# Recognition of glucosamine 6-phosphate N-acetyltransferase by a minibinder

The target, glucosamine 6-phosphate N-acetyltransferase: MGGSTGETTHEETRGKAEEGEKNILLPDGLVMRDLEESDYGKGYMELLSQLTSIGAVTEEQFKDQFALFSQRATDYHVMVIEDTVNSRVVATGTLLIELKFIHSCGEIGHIEDIVVHSSVRGKHLGQRIIQTLTDLAKKQGCYKVILDCDEKNVEFYKKCGYSVKNVGMAKYF

The 80-residue starting binder: GSDDEDEELDKKLFPEKIVLHLRIGGKNFIVIMPATPEHRALRDEFLRRAATVNAAEAKALLDEFVRKGGALYREARARR

Predicted complex (target, then binder):
Amino acid sequence: MGGSTGETTHEETRGKAEEGEKNILLPDGLVMRDLEESDYGKGYMELLSQLTSIGAVTEEQFKDQFALFSQRATDYHVMVIEDTVNSRVVATGTLLIELKFIHSCGEIGHIEDIVVHSSVRGKHLGQRIIQTLTDLAKKQGCYKVILDCDEKNVEFYKKCGYSVKNVGMAKYF
Amino acid sequence: GSDDEDEELDKKLFPEKIVLHLRIGGKNFIVIMPATPEHRALRDEFLRRAATVNAAEAKALLDEFVRKGGALYREARARR
């Protein structure tokens, strides 16, 4: 236990690297954390643009949306990986908790909006975010976690322990 | 390719890891590092210094700690 009266507390686990759980390290000054309002200035929207079109989002629009997410923090969990050397967000992912009446009023997790900046691909950051979000869903009591992906990404998600299950359907307006 | 070989080397060089969950100024952070004597010494120094400062100063110390930990990791890999 930290034992300090400062503004910092900590918890620590120590364990072996196990065969089935990749020993994924966050080298090169990277830290994983919750999304912060200040991440607008750390390139968060630029990072998301590598995933899909986001339009022009002002800082005021971002802050308003961040406040809405914060009001729903029990349902929306947005994680980022920050490059602390350059003060830039280089990866992100979202877990959404969906309430159900089925499975004895159960919950499921949805993984959404996974993106790793092209400059840091090959460092297993996507796998690390997915593992963290999956573990969070499990601790939440979700009976499964689902996601949709393009066919080209199927092998990546299989390496993360996911399996092909269903066909996704969409209607655009 | 070499990514699989890199992972096997990491497991051999760094068989244990530290997962440090931090709360600084009400914000959560996760740092994952090898559990080497050098990384443990850096963690101890960080925790000691962070305990007596405000959140902004503690975040700066965290950034320094993570940067130094990464450098130690890269140096150890380069020697082997």

The site lay near the target's amino terminus. The binder's first strand made backbone hydrogen bonds along target residues 7 to 15, while its second paired with target Met32 and packed against Leu25, Val31 and Arg33. Three binder helices surrounded these strands.

All structures and effects described here came from computation, and none was confirmed by experiment. Each mutant was compared with the parent sequence, meaning the best design up to that point.

## The helices and the second strand

Engineered into the starting binder, Asp10Glu was predicted to loosen binding. Asp10, in the first helix, had only grazed target Asn23 and Leu25, and the mutant could not be placed reliably on the target. Such light contacts did not explain why a longer side chain of the same charge mattered.

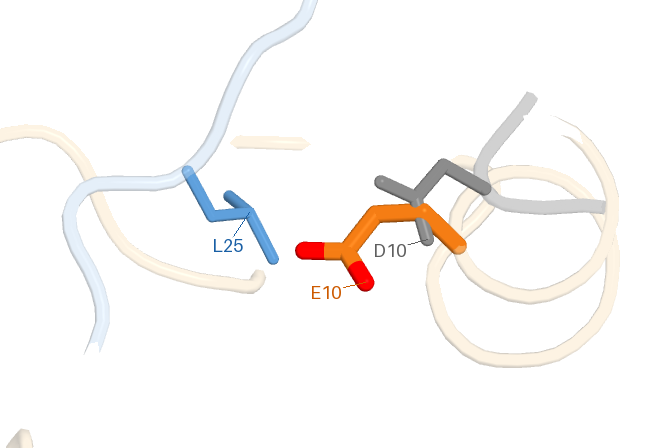
Asp10Glu near target Leu25, with the old side chain gray, the new one orange and target residues blue. Here and below, any dashes link polar atoms that lie close in one sampled model; the text counts only contacts that most of the models share.

With Glu7Arg and Val31Ser in place, predicted binding was weaker than for the parent sequence, and no dependable complex emerged. Glu7, in the first helix, had formed a salt bridge with target Lys22, while the second strand's Val31 had brushed the target's own Val31. Reversing the charge or making the strand more polar could each have been responsible.

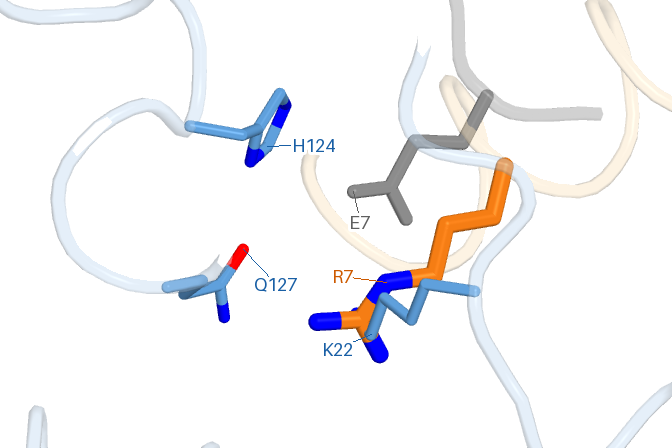
Glu7Arg laid onto the earlier design's pose, with target Lys22, His124 and Gln127.

Due to Arg43Glu, the modelled interaction was reinforced, and this mutant became the parent sequence. In the second helix, Arg43 had packed against target Glu12 and formed a salt bridge with it. Glu43 paired with target Arg14 instead, despite lying near the like-charged Glu12. An acid plausibly suited this spot because binder Arg40 already placed positive charge near Arg14. Elsewhere, binder Lys17 gained packing on target Asn23, while the Glu7 salt bridge and the backbone hydrogen bonds of binder Phe14 and Pro15 disappeared.

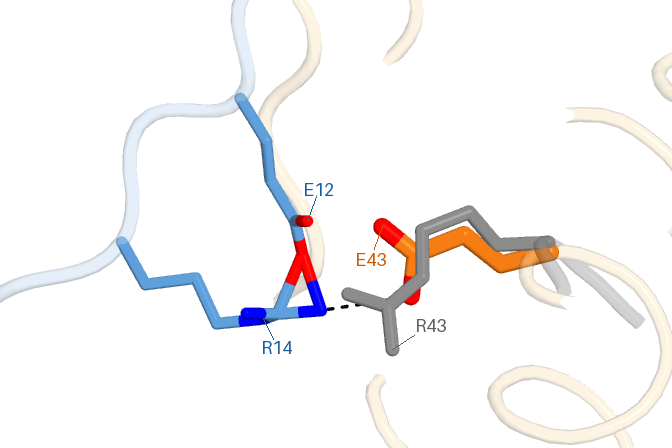
Arg43Glu with target Glu12 and Arg14.

Following Glu7Asp and Leu47Tyr, the binder was expected to bind much less tightly. Glu7 had by now been hydrogen-bonded to and packed against target His124, and Leu47, in the second helix, had rested on target His10. The mutant's position was uncertain. The shorter acid might have lost its reach, or the tyrosine might have crowded His10, but the pair did not distinguish these possibilities.

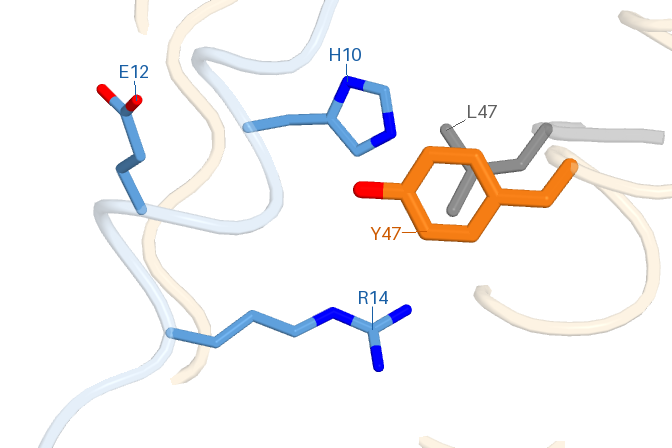
Leu47Tyr with target His10, Glu12 and Arg14.

The binder bearing Asn28Glu and Lys59Arg was predicted to engage the target far less tightly than the parent sequence, and had no trustworthy pose. Asn28, in the second strand, had hydrogen-bonded to target Asp34 through both backbone and side chain, so glutamate there would have set acid against acid. Lys59Arg, in the third helix, merely kept a positive charge near target Lys42. The first change seemed the likelier cause, although neither was tested alone.

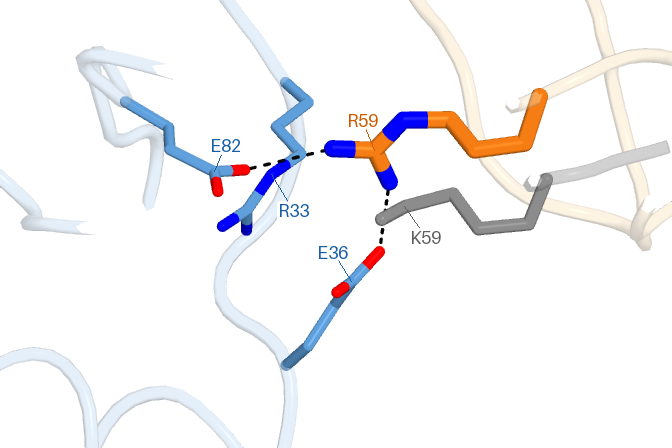
Lys59Arg with target Arg33, Glu36 and Glu82.

## The strands and the loop preceding them

Carrying Lys17Leu and His21Lys in its first strand, the binder outperformed the parent sequence in predicted binding, and both changes were kept. Lys17 had packed against target Lys22, Asn23 and Leu25 and hydrogen-bonded to the Lys22 backbone, whereas Leu17 touched only Asn23. Lys21 retained the histidine's backbone pairing with target Glu11. Removing a positive charge near Lys22 or adding one beside an acidic stretch might have helped, but neither change could be credited separately.

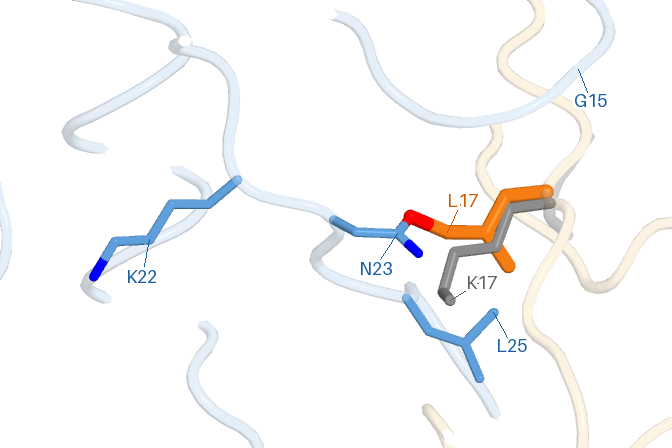
Lys17Leu with target Gly15, Lys22, Asn23 and Leu25.

Introduced into this new parent sequence, Leu17Trp weakened predicted binding. Tryptophan kept the leucine's packing on target Asn23, reached Leu25 and made a backbone hydrogen bond with Gly15. The added contacts did not account for the loss, though the bulky ring may have been awkward to accommodate.

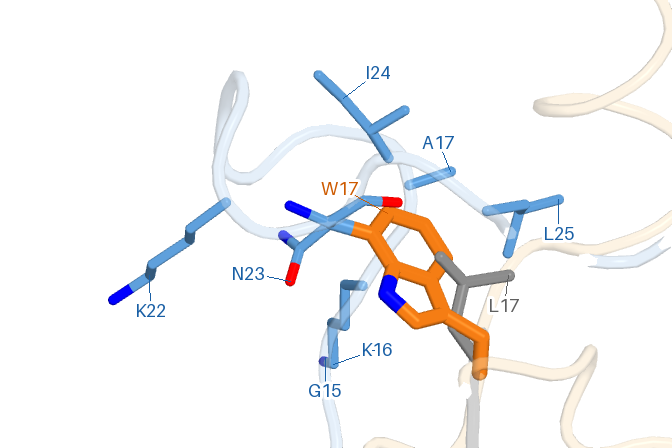
Leu17Trp with target Gly15 and Asn23 among the surrounding residues.

With Phe29Leu in place, computed binding was far weaker than for the parent sequence. From the second strand, Phe29 had lain against target Val31 and Arg33, and the leucine mutant found no convincing pose. A flat aromatic ring can cover a valine and lie along an arginine, which a branched aliphatic side chain probably did less well.

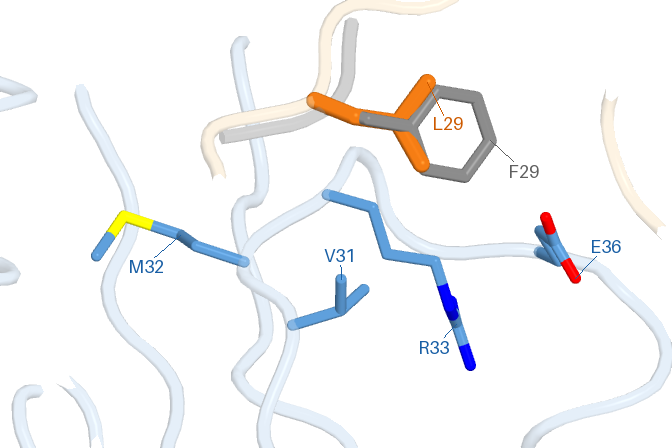
Phe29Leu with target Val31, Met32, Arg33 and Glu36.

Due to Phe14Met, the predicted interaction was severely undermined, leaving the binder's placement unresolved. Phe14, in the loop before the first strand, had made no consistent target contact in the parent sequence. Its ring may have supported the binder's own fold, but the interface offered no explanation.

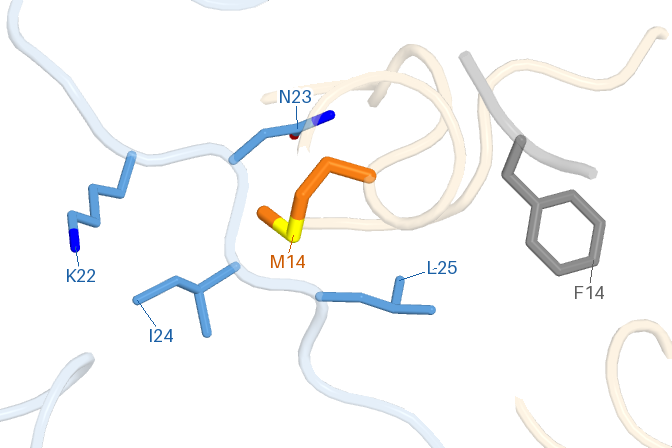
Phe14Met laid onto the earlier design's pose, with target Lys22, Asn23, Ile24 and Leu25.

## The face of the third helix

Following Asp63Tyr, the binder was expected to bind much more tightly, and the change was carried forward. Asp63 had sat close to the like-charged target Glu82. Tyr63 packed against target Val31, Glu82 and Thr84 and hydrogen-bonded to Arg33 and Glu82, apparently replacing repulsion with a ring and hydroxyl suited to this partly polar surface. Elsewhere, binder Lys21 gained a salt bridge to target Glu21, and binder Lys27 reached target Asp34 and the Leu35 backbone.

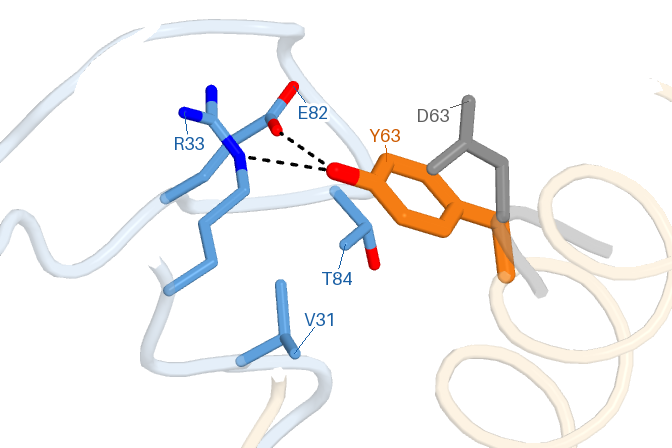
Asp63Tyr with target Val31, Arg33, Glu82 and Thr84.

The binder bearing Glu7Leu and Gly70Asn engaged the target about as tightly as the parent sequence in the prediction, and was not adopted. Leu7 scarcely touched target His124, on which Glu7 had packed. In the third helix, Asn70 packed on target Asp28 and Gly29 and hydrogen-bonded to their backbone, where glycine had hardly reached. Binder Tyr63, however, lost its packing on target Val31, so gains and losses may have cancelled.

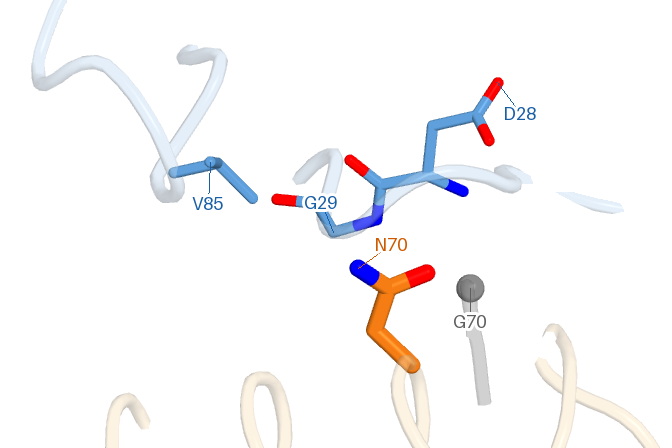
Gly70Asn with target Asp28, Gly29 and Val85.

## Side chains along the paired strands

Carrying Val19Asn, the binder roughly matched the parent sequence in modelled binding. Val19, in the first strand, had packed on target Ala17, whereas asparagine packed and paired its backbone with Thr13 and hydrogen-bonded to Asn23. Binder Arg40 gained a salt bridge, but binder Lys21 and Lys27 lost their recently acquired contacts. The exchange brought no net benefit, and valine stayed.

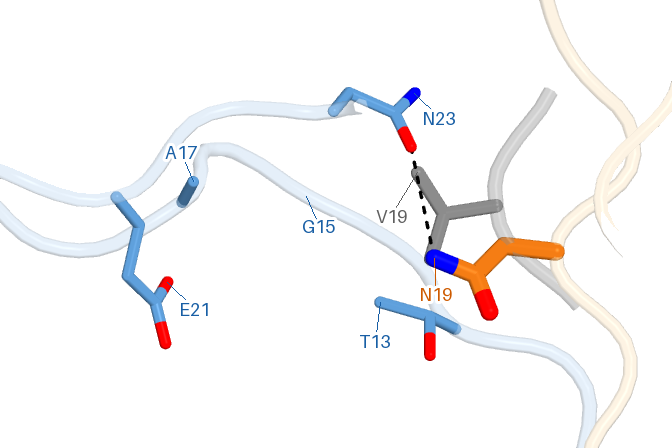
Val19Asn with target Thr13, Gly15, Ala17, Glu21 and Asn23.

Engineered into the parent sequence, Arg23Ala left predicted binding essentially intact and was not retained. Arg23, also in the first strand, had only skimmed target Glu7 and His10, and alanine made a backbone hydrogen bond with Thr9. The long side chain thus appeared dispensable, as did the Lys21 and Lys27 contacts, which vanished again.

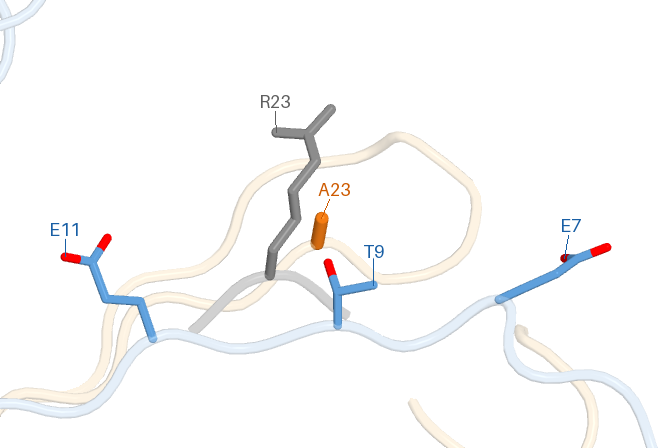
Arg23Ala with target Glu7, Thr9 and Glu11.

With Phe29Glu in place, binding was computed to be weaker. Glutamate still lay against target Arg33, but lost the ring's contact with Val31 and brought negative charge near Glu36. Together with the leucine mutant, this suggested a preference for an aromatic ring. The milder loss here did not establish that glutamate was preferable to leucine, since the parent sequence now contained Tyr63.

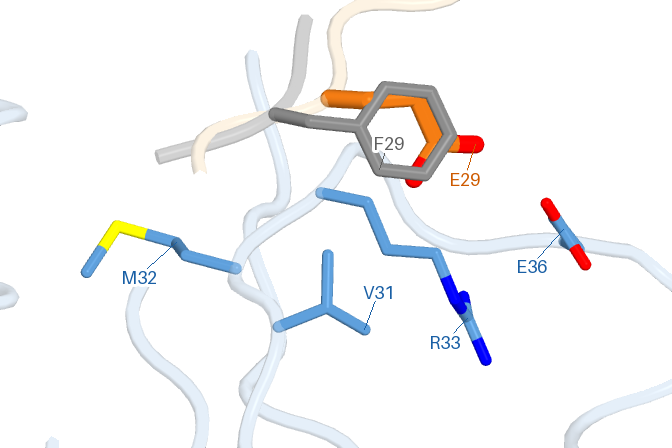
Phe29Glu with target Val31, Met32, Arg33 and Glu36.

## The flanking helices and the Leu25 patch

Due to Asp44Glu and Tyr63His, the modelled interaction was weakened. In the second helix, Asp44 had formed a salt bridge with target Arg14, but Glu44 found no lasting partner. Binder Glu43 also lost Arg14, which paired with binder Glu16 instead. His63 kept a hydrogen bond to target Glu82 and packing on Thr84, but no longer reached Val31 or Arg33. Either the smaller ring or the rearranged charges could have caused the decline.

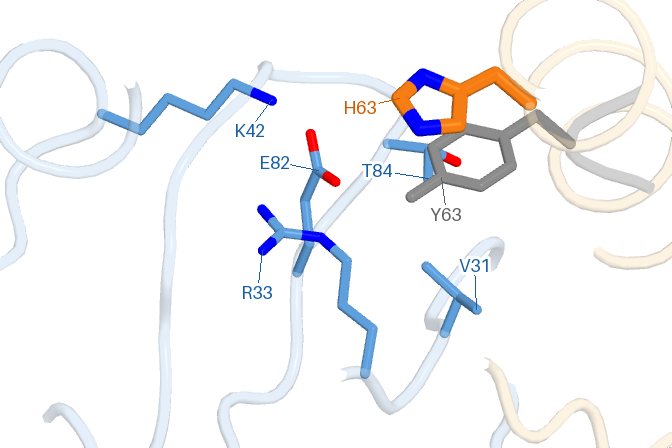
Tyr63His with target Val31, Arg33, Lys42, Glu82 and Thr84.

Following Ala58Leu, the binder was expected to bind about as tightly as before, and the parent sequence stood. Neither residue at this third-helix position made steady contact with the target, so the extra hydrophobic bulk apparently had nothing to cover.

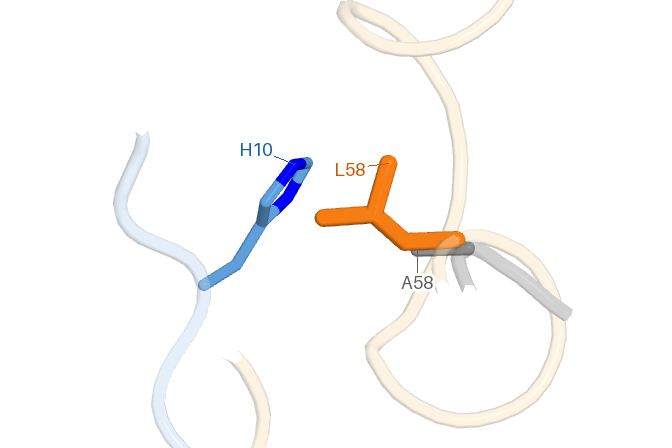
Ala58Leu with target His10.

The binder bearing Glu7Asp and Ile32Val was predicted to engage the target about as well as the parent sequence, which remained in place. Asp7 packed on target His124, as Glu7 had, and added a hydrogen bond. In the second strand, Val32 kept the isoleucine's backbone pairing with target Leu26 and packing on Leu25 and Leu26, exchanging Glu21 and Arg128 for Ile24. The salt bridges from binder Lys21, Glu43 and Asp44 disappeared without evident cost. Tolerance of Asp7 here cast suspicion on Leu47Tyr in the earlier pair, although the parent sequences differed.

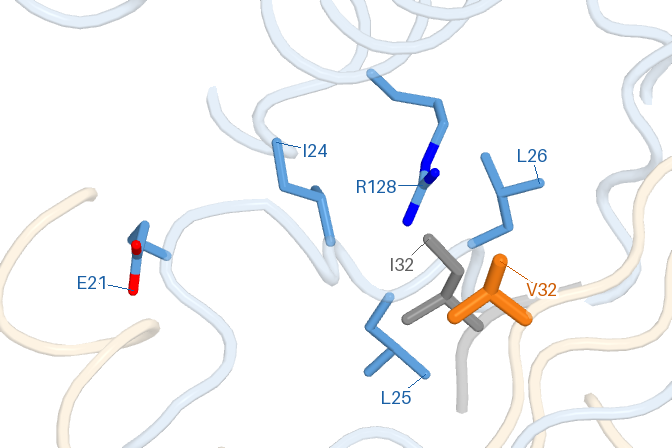
Ile32Val with target Glu21, Ile24, Leu25, Leu26 and Arg128.

Carrying Ala51His, the binder was level with the parent sequence in predicted binding, and the change was left out. Neither alanine nor histidine at this second-helix position touched the target consistently, which probably explained the indifference.

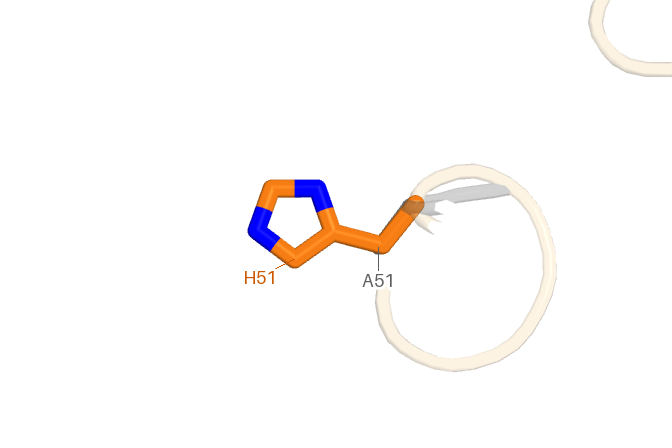
Ala51His with the old binder laid onto the new pose, where no target residue was close enough to draw.

## The assembled interface

The best design combined Arg43Glu, Lys17Leu, His21Lys and Asp63Tyr. It was predicted to bind far better than the starting binder, with a confidently modelled interface.

Its sequence: GSDDEDEELDKKLFPELIVLKLRIGGKNFIVIMPATPEHRALEDEFLRRAATVNAAEAKALLYEFVRKGGALYREARARR

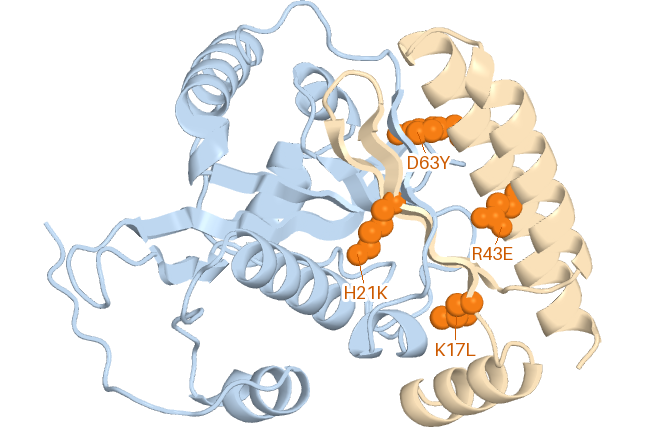
The final complex, with the target pale blue, the binder pale orange and the side chains that differ from the start as orange spheres.

The predictions favored a binder whose second strand paired with the target backbone through Asn28, Ile30 and Ile32, with aromatic side chains over target Val31 and Arg33. Phenylalanine suited binder position 29, and tyrosine at 63 added hydrogen bonds to Arg33 and Glu82. Position 32 accepted isoleucine or, in a paired change, valine against target Leu25 and Leu26. Near target Arg14, glutamate was preferred to arginine at binder position 43, although individual salt bridges came and went. Leu17 and Lys21 were favored as a pair.

The predictions argued against acids at binder positions 29 and 63, leucine at 29, tryptophan at 17, and the seemingly mild Asp10Glu and Phe14Met. Glutamate at 28 and tyrosine at 47 were suspect, though never isolated. Changes at 19, 23, 51 and 58 made little difference, and additional contacts alone did not ensure tighter predicted binding.